# Mutating a nanobody against a cytoplasmic protein

Target, a cytoplasmic protein (possibly a single domain of it): MFDKQWLIKLANMTMPFGKYQGRVLIDLPEEYLLWFADKGFPEGELGQLLALALEIRINGQENLLDPLRNYPSIH

Starting nanobody, numbered sequentially along the chain: EVQLVESGGGLVQPGGSLTLSCAASGFTFKPLGMAWYRQAPGKKRELVAYIWNGGFILYMKSVKGRFTISRDNAKNSVYLQMNSLRAEDTAVYYCAALSRDGVRYYWGQGTLVTVSS

Computed backbone of the complex, before any changes:
Amino acid sequence: MFDKQWLIKLANMTMPFGKYQGRVLIDLPEEYLLWFADKGFPEGELGQLLALALEIRINGQENLLDPLRNYPSIH
Amino acid sequence: EVQLVESGGGLVQPGGSLTLSCAASGFTFKPLGMAWYRQAPGKKRELVAYIWNGGFILYMKSVKGRFTISRDNAKNSVYLQMNSLRAEDTAVYYCAALSRDGVRYYWGQGTLVTVSS
Repeated sequence: MFDKQWLIKLANMTMPFGKYQGRVLIDLPEEYLLWFADKGFPEGELGQLLALALEIRINGQENLLDPLRNYPSIH
Repeated sequence: EVQLVESGGGLVQPGGSLTLSCAASGFTFKPLGMAWYRQAPGKKRELVAYIWNGGFILYMKSVKGRFTISRDNAKNSVYLQMNSLRAEDTAVYYCAALSRDGVRYYWGQGTLVTVSS
């Protein structure tokens, strides 16, 4: 199991730039995440979260995040 | 024809170390990522570690700090260094590769790791 804090961020943080700016990270289209996997995820925490989002999505485990979507005050 | 061949499994005492290797051949294009999964008896297969084409690495929480995934692109090989082994690490370990379109996994036949006193 991955770190719970990372799962909370995936369920609540939004994409800060690009075509899907403002969309919650776990809700990004799989094709978009696959493009990052091929070309390189961004540096730092965002890149790690996007890579984790893709892993969760390709294994069909995104429902694990449903209970965590209620933490909107994470800054 | 795509083939993934694991090696390096065996019997080891708790606290011991093993290195698993996976040799990949037959890819027309480099896979999008390569991973190690494991399956203990009576349990579902679970991700252990993933290394993406762009170089990012993910570990499952229980192995982080103990296991290290690495890749040698020139040899089309991926490795799993397993340190500080525990009884709960006992499983068949599978090498996996994700096709570049993200649609198809290729799987090896597995290599057994047994951690027992």

Every structure and binding outcome here comes from computational prediction, not from measurement.

## Round 1: Y59L

True or false: Y59L weakens binding to the target.

Prediction: False; binding barely shifts. The binder's Tyr59, in the CDR2 loop, only grazes target Phe2, and leucine finds no lasting contact. So marginal a touch appears dispensable. The starting design remains the parent sequence, the best so far and the base for the next mutation.

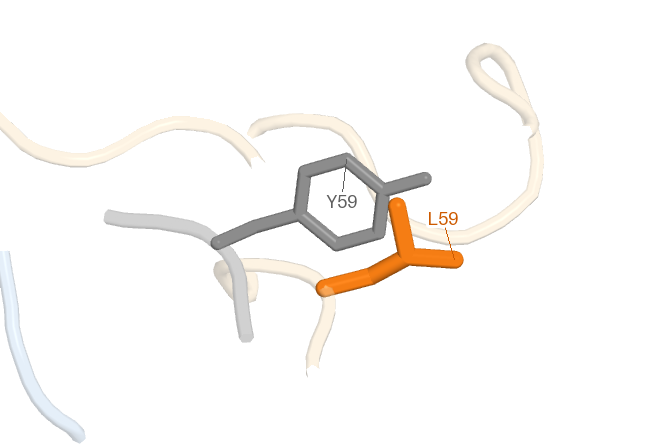
Y59L, with no target residue near enough to draw; close-ups show old side chains in gray, new ones in orange and target residues in blue. Each close-up shows one of several predicted models, with close polar atoms joined by dashes; the description keeps to bonds found in a majority of the models.

## Round 2: G54P+R100T+G102V

Does G54P+R100T+G102V make the nanobody a weaker binder?

Prediction: Yes, weaker. In the parent sequence, Gly54 in CDR2 hydrogen-bonds backbone to backbone with target Ala37. In CDR3, Arg100 forms a salt bridge with target Asp38, and Gly102 brushes target Glu30 and Leu34. The variant cannot be placed reliably. Proline restricts the backbone and threonine removes the charge, but the mutations' effects cannot be separated.

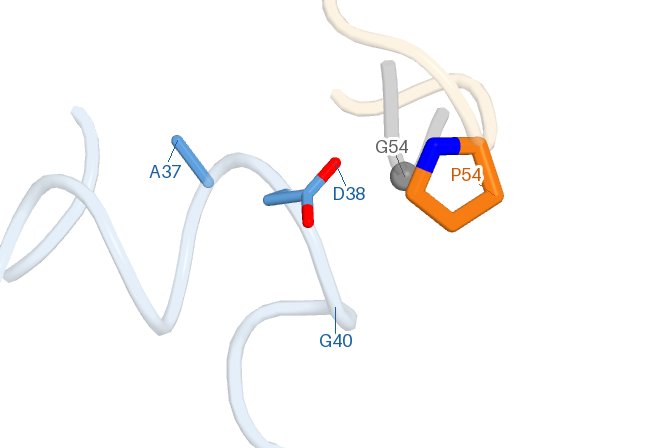
G54P, overlaid on the parent's pose, with target Ala37, Asp38 and Gly40.

## Round 3: W52R

How does W52R alter the way the binder recognises the target?

Prediction: Recognition worsens. The binder's Trp52, in CDR2, rests against target Ala37, Phe41 and Leu54, whereas the arginine variant has no dependable binding position. This nonpolar patch is probably a poor place to bury a charge.

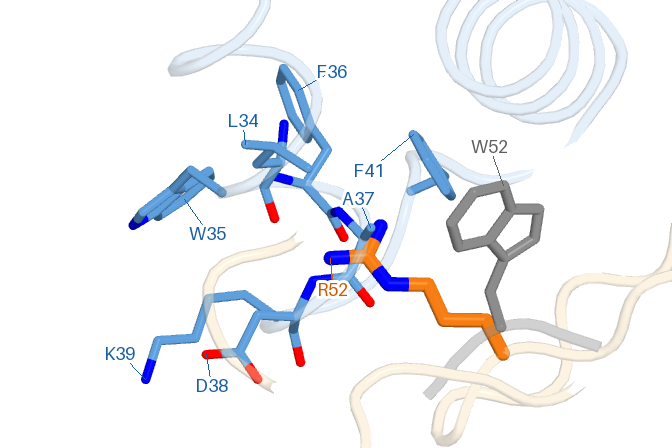
W52R, overlaid on the parent's pose, with target residues including Leu34, Ala37 and Phe41.

## Round 4: W52F+F56L

What is your verdict on W52F+F56L: a help to binding, a hindrance, or neither?

Prediction: A help. The binder's Phe52 keeps target Ala37 and Phe41 and trades Leu54 for Ala51. Also in CDR2, Leu56 retains target Phe41, Gly47 and Gln48 but gives up Ala51. Elsewhere, binder Val103 gains target Leu34, and binder Leu32 loses target Ala37.

Two smaller hydrophobic side chains may share the surface around target Phe41 more comfortably, though neither can be credited alone. Both enter the parent sequence.

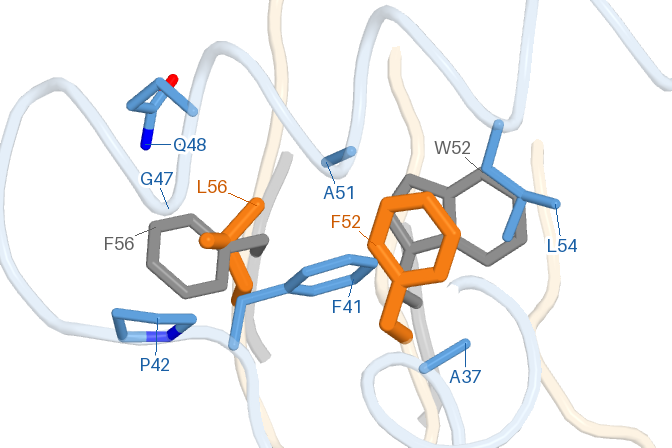
W52F+F56L with target residues including Ala37, Phe41, Gly47, Gln48 and Ala51.

## Round 5: L32K+G54V

How does L32K+G54V stack up against the parent sequence on binding?

Prediction: Far behind it. The binder's Leu32, in CDR1, lies against target Leu34 and Asp38, and its Gly54 bonds to the backbone of target Ala37. No convincing complex emerges after mutation. Lysine may spoil the packing, or valine may crowd a close approach of the backbones.

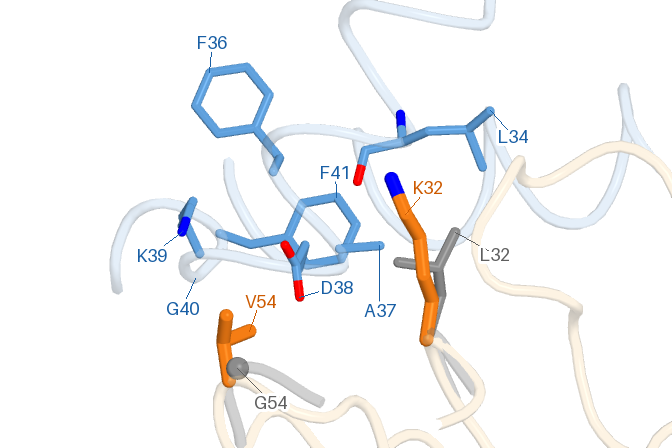
L32K+G54V, overlaid on the parent's pose, with target residues including Leu34, Ala37 and Asp38.

## Round 6: Y50F

True or false: Y50F makes the nanobody a weaker binder.

Prediction: False, it becomes stronger. Tyr50 in the binder's CDR2 packs against target Glu55, while phenylalanine, lacking the hydroxyl, only skims it. Binder Leu32, Leu56 and Lys61 gain packing with target Ala37, Ala51 and Phe2, respectively. Binder Leu32 loses target Leu34, and the hydrogen bonds from binder Asn53 and Gly54 drop out.

The benefit may come from this wider resettling, as no single contact explains it. Y50F is carried forward.

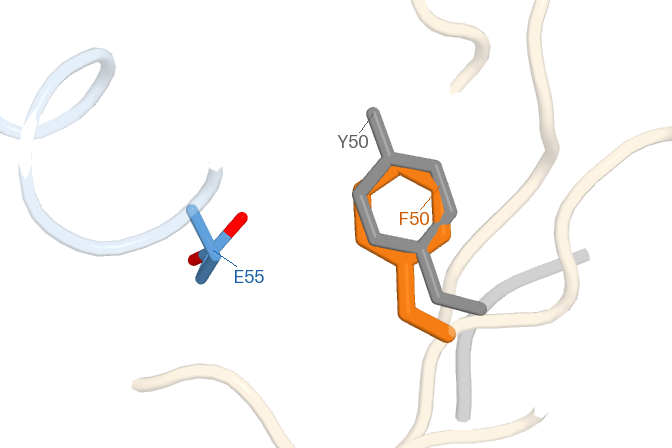
Y50F beside target Glu55.

## Round 7: F50Y+Y59H

Does F50Y+Y59H weaken the binder's hold on the target?

Prediction: Yes, it does. The binder's restored Tyr50 touches target Glu55 as lightly as phenylalanine does, and its His59 loses the faint contact with target Phe2. Binder Leu58 gains target Gln48, while binder Leu56 loses target Ala51. Undoing Y50F plausibly costs something, although Y59H may contribute.

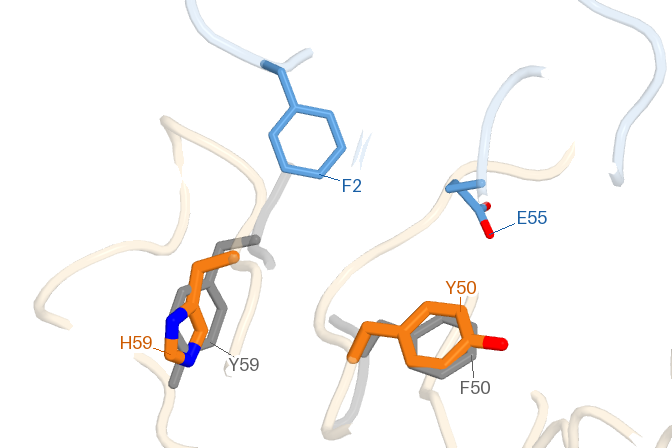
F50Y+Y59H with target Phe2 and Glu55.

## Round 8: V103H

How does V103H alter recognition of the target?

Prediction: Recognition is essentially unchanged. Val103, in CDR3, has no persistent contact in the current parent sequence. Histidine just reaches target Glu30 and Glu31, while the binder's framework Tyr37 loses its hydrogen bond to target Asn59. The exchange seems to bring no net benefit and is not kept.

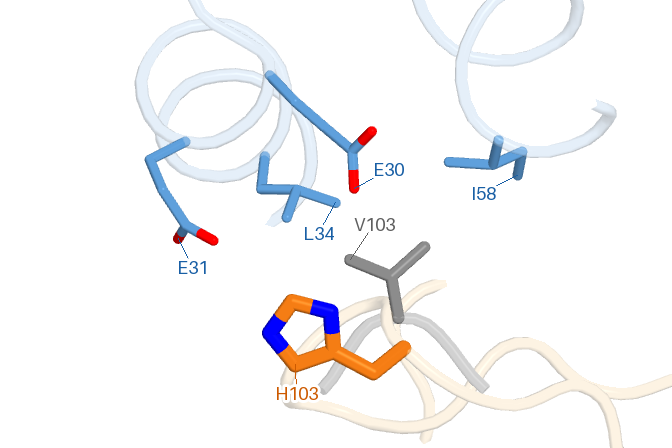
V103H with target Glu30, Glu31, Leu34 and Ile58.

## Round 9: S99D

Is S99D a help, a hindrance, or neither for binding?

Prediction: A major hindrance. The binder's Ser99, in CDR3, has no stable contact with the target, yet the aspartate variant cannot be positioned with confidence. Direct contacts do not explain this. The new charge might disturb the loop or compete for the binder's neighbouring Arg100.

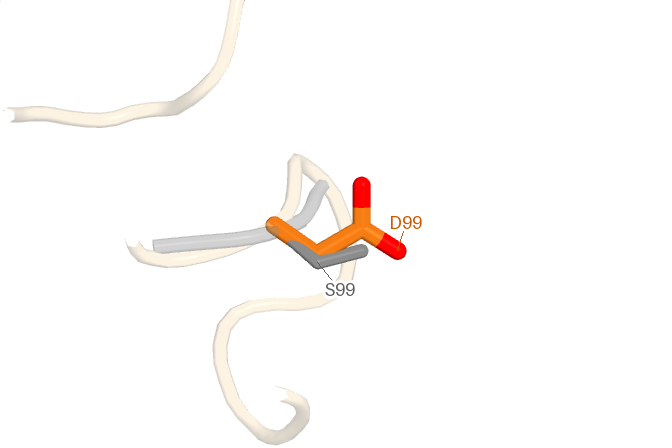
S99D, overlaid on the parent's pose, with no target residue near enough to draw.

## Round 10: L56W+V103Y

How does L56W+V103Y compare with the parent sequence on binding?

Prediction: Far behind it. The binder's Leu56 fits against target Phe41, Gly47, Gln48 and Ala51, while its Val103 has no regular partner. The variant yields no trustworthy arrangement. Tryptophan may be too bulky for the surface leucine covers, but the tyrosine could also be responsible.

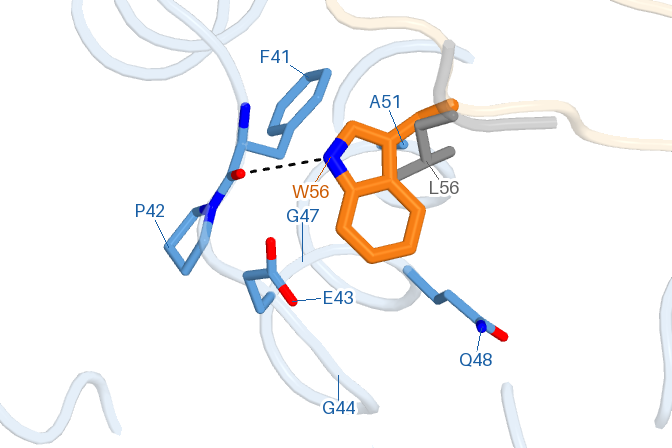
L56W with target residues including Phe41, Gly47, Gln48 and Ala51.

## Round 11: V103W

True or false: V103W weakens binding.

Prediction: True, binding becomes weaker. Unlike valine in the parent sequence, the binder's Trp103 packs against target Leu34, but its Leu56 loses target Ala51. A large ring in CDR3 may shift the fit of CDR2, so a new contact need not be a net gain.

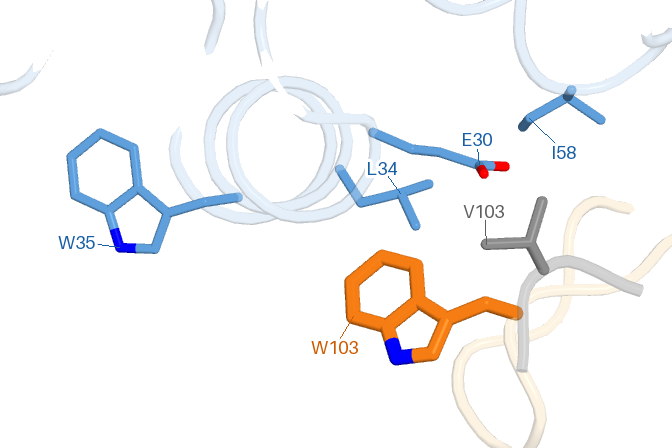
V103W with target Glu30, Leu34, Trp35 and Ile58.

## Round 12: L32I+F50V+Y105W

Does L32I+F50V+Y105W make the nanobody a weaker binder?

Prediction: Yes, much weaker. The binder's Ile32 keeps target Asp38 but loses Ala37, and its Val50 loses the light touch on target Glu55. In CDR3, Trp105 lies against target Ile58 just as tyrosine does. Thinner packing may contribute, but these modest changes do not fully explain so large a drop.

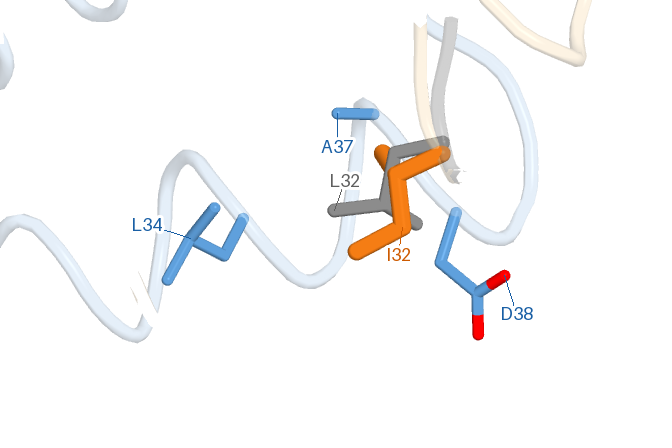
L32I with target Leu34, Ala37 and Asp38.

## Round 13: R100Y

How does R100Y change the way the binder recognises the target?

Prediction: Recognition worsens sharply. The binder's Arg100 forms a salt bridge with target Asp38, and the tyrosine variant has no credible docked position. A neutral ring cannot replace that charge pairing, and this single mutation suggests that the pairing matters greatly.

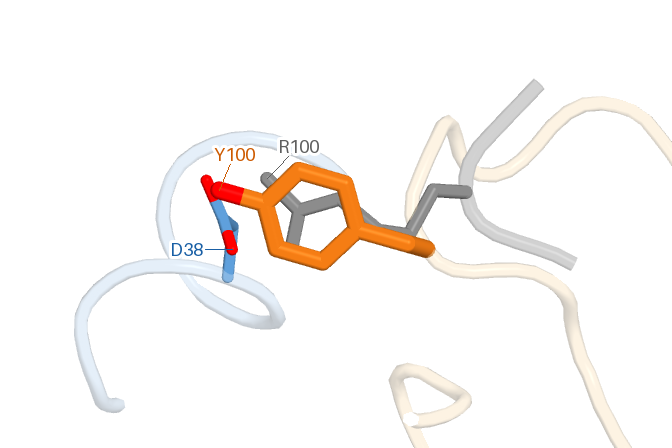
R100Y, overlaid on the parent's pose, with target Asp38.

## Round 14: F52S+L58A+L98S

What is your verdict on F52S+L58A+L98S: help, hindrance, or neither?

Prediction: A severe hindrance. In the parent sequence, Phe52 covers target Ala37, Phe41 and Ala51; Leu58 in CDR2 meets target Ala51 and Leu52; and Leu98 in CDR3 meets target Ile58. The variant has no reliable placement. Stripping so much hydrophobic surface probably undermines the interface, though each mutation's share is unknown.

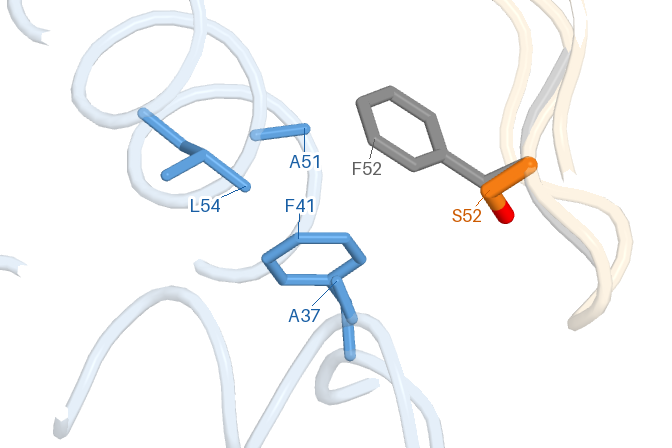
F52S, overlaid on the parent's pose, with target Ala37, Phe41, Ala51 and Leu54.

## Round 15: L32I+R100Y

How does L32I+R100Y stack up against the parent sequence on binding?

Prediction: Far behind it. The binder's Leu32 sits against target Ala37 and Asp38, and its Arg100 pairs with that same aspartate. The variant's binding position is uncertain. R100Y alone is very damaging, so losing the salt bridge could suffice, and the effect of L32I remains unresolved.

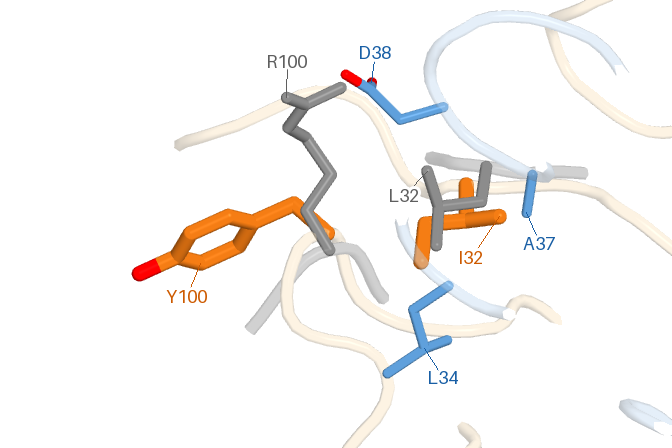
L32I+R100Y with target Leu34, Ala37 and Asp38.

## Round 16: F50Y+Y105K

True or false: F50Y+Y105K makes the nanobody a weaker binder.

Prediction: True, it becomes far weaker. The binder's Phe50 grazes target Glu55 and its Tyr105 leans on target Ile58, but the variant gives no well-defined complex. Lysine is probably a poor substitute for a ring against isoleucine, and reversing Y50F may add to the loss.

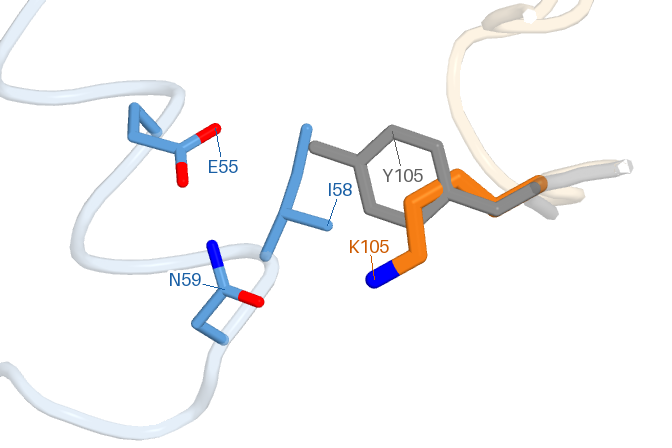
Y105K, overlaid on the parent's pose, with target Glu55, Ile58 and Asn59.

## Round 17: F50H+I57Q+V103H

Does F50H+I57Q+V103H weaken binding?

Prediction: No, it strengthens it. The binder's His50 hydrogen-bonds to target Glu55, which phenylalanine only brushes. Gln57 in CDR2 keeps isoleucine's backbone hydrogen bond to target Gln48, and binder His103 just reaches target Glu30. Binder Asn53 gains packing and a hydrogen bond with target Asp38, while binder Leu32 trades target Ala37 for Leu34. Binder Leu56 loses target Ala51, and binder Lys61 loses a backbone bond to target Met1.

Better pairing with the target's acidic side chains may explain the gain, though this round isolates no mutation. All three enter the parent sequence.

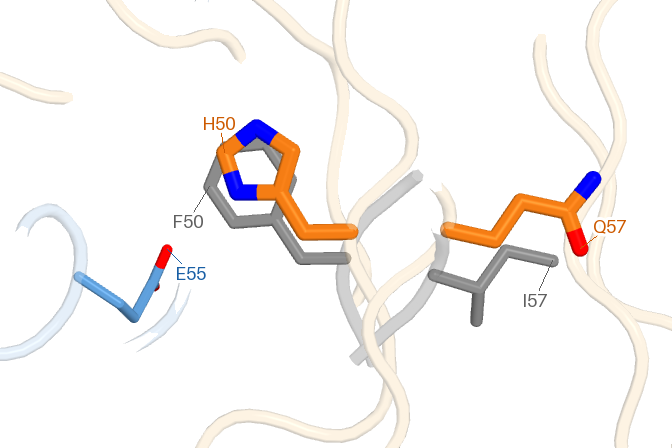
F50H+I57Q with target Glu55.

## Round 18: N53E

How does N53E alter recognition of the target?

Prediction: Recognition worsens greatly. The binder's Asn53, in CDR2, both packs against and hydrogen-bonds to target Asp38, whereas the glutamate variant cannot be placed dependably. Replacing a neutral hydrogen-bond donor with a negative charge probably creates repulsion.

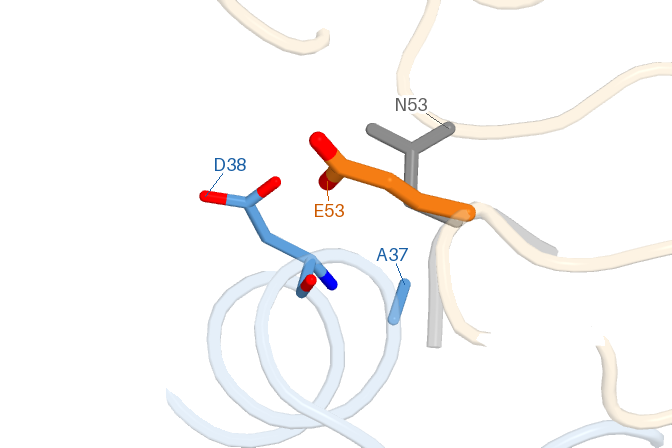
N53E, overlaid on the parent's pose, with target Ala37 and Asp38.

## Round 19: H50F

Would you call H50F a help, a hindrance, or neither for binding?

Prediction: A hindrance. The hydrogen bond from binder His50 to target Glu55 gives way to a faint touch. Binder Leu32 swaps target Leu34 for Ala37, and binder Leu56 and Lys61 regain target Ala51 and Met1, respectively. Binder Tyr37 and Asn53 lose their hydrogen bonds to target Asn59 and Asp38.

This reversal isolates a benefit from histidine, which stays. Tyrosine can also donate a hydrogen bond yet trails phenylalanine in round 6, so histidine's size and geometry probably matter too.

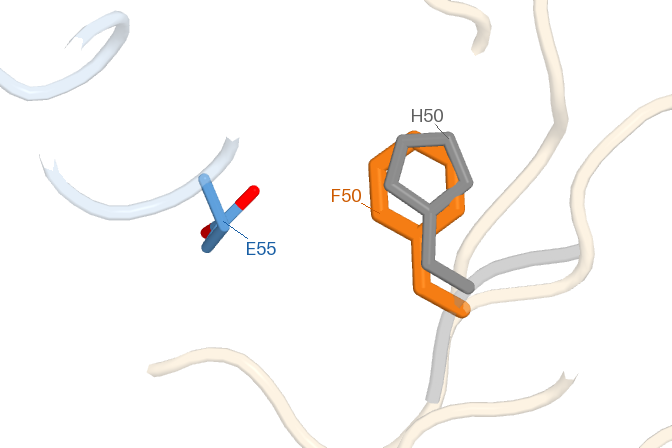
H50F beside target Glu55.

## The resulting design

The best design comes from round 17 and carries Y50H+W52F+F56L+I57Q+V103H relative to the start. It is predicted to bind far better than the starting nanobody, with moderate confidence in the modelled interface.

Final sequence: EVQLVESGGGLVQPGGSLTLSCAASGFTFKPLGMAWYRQAPGKKRELVAHIFNGGLQLYMKSVKGRFTISRDNAKNSVYLQMNSLRAEDTAVYYCAALSRDGHRYYWGQGTLVTVSS

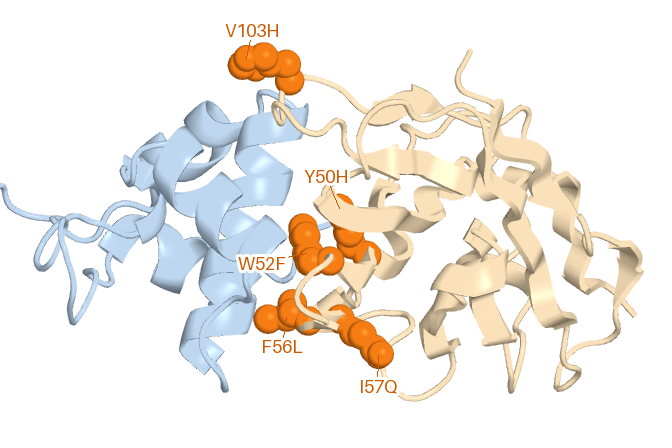
The whole final complex, with the target pale blue, the binder pale orange and side chains that differ from the start as orange spheres.

## What this target wants from a binder

The predictions favor hydrophobic side chains of moderate size over the target's Ala37, Phe41, Ala51 and Leu52. The binder's Phe52, Leu56 and Leu58 supply them, with the first two together outperforming the larger starting pair. Binder Leu98 and Tyr105 cover target Ile58, although neither is tested alone.

They also favor complementary partners for the target's acidic residues. Target Asp38 takes a positive charge from binder Arg100 and a neutral hydrogen bond from binder Asn53. Target Glu55 pairs with the compact polar ring of binder His50 and, in the final model, with binder Tyr37 and Tyr105. The binder's Leu32 packing and Gly54 backbone bond look worth preserving, though the evidence comes from combined mutations.

In the binder, the predictions argue against arginine at 52, acidic residues at 53 or 99, losing the charge at 100, and tryptophan at 103. Combinations that strip hydrophobic side chains, or include tryptophan at 56 or lysine at 105, also fare badly.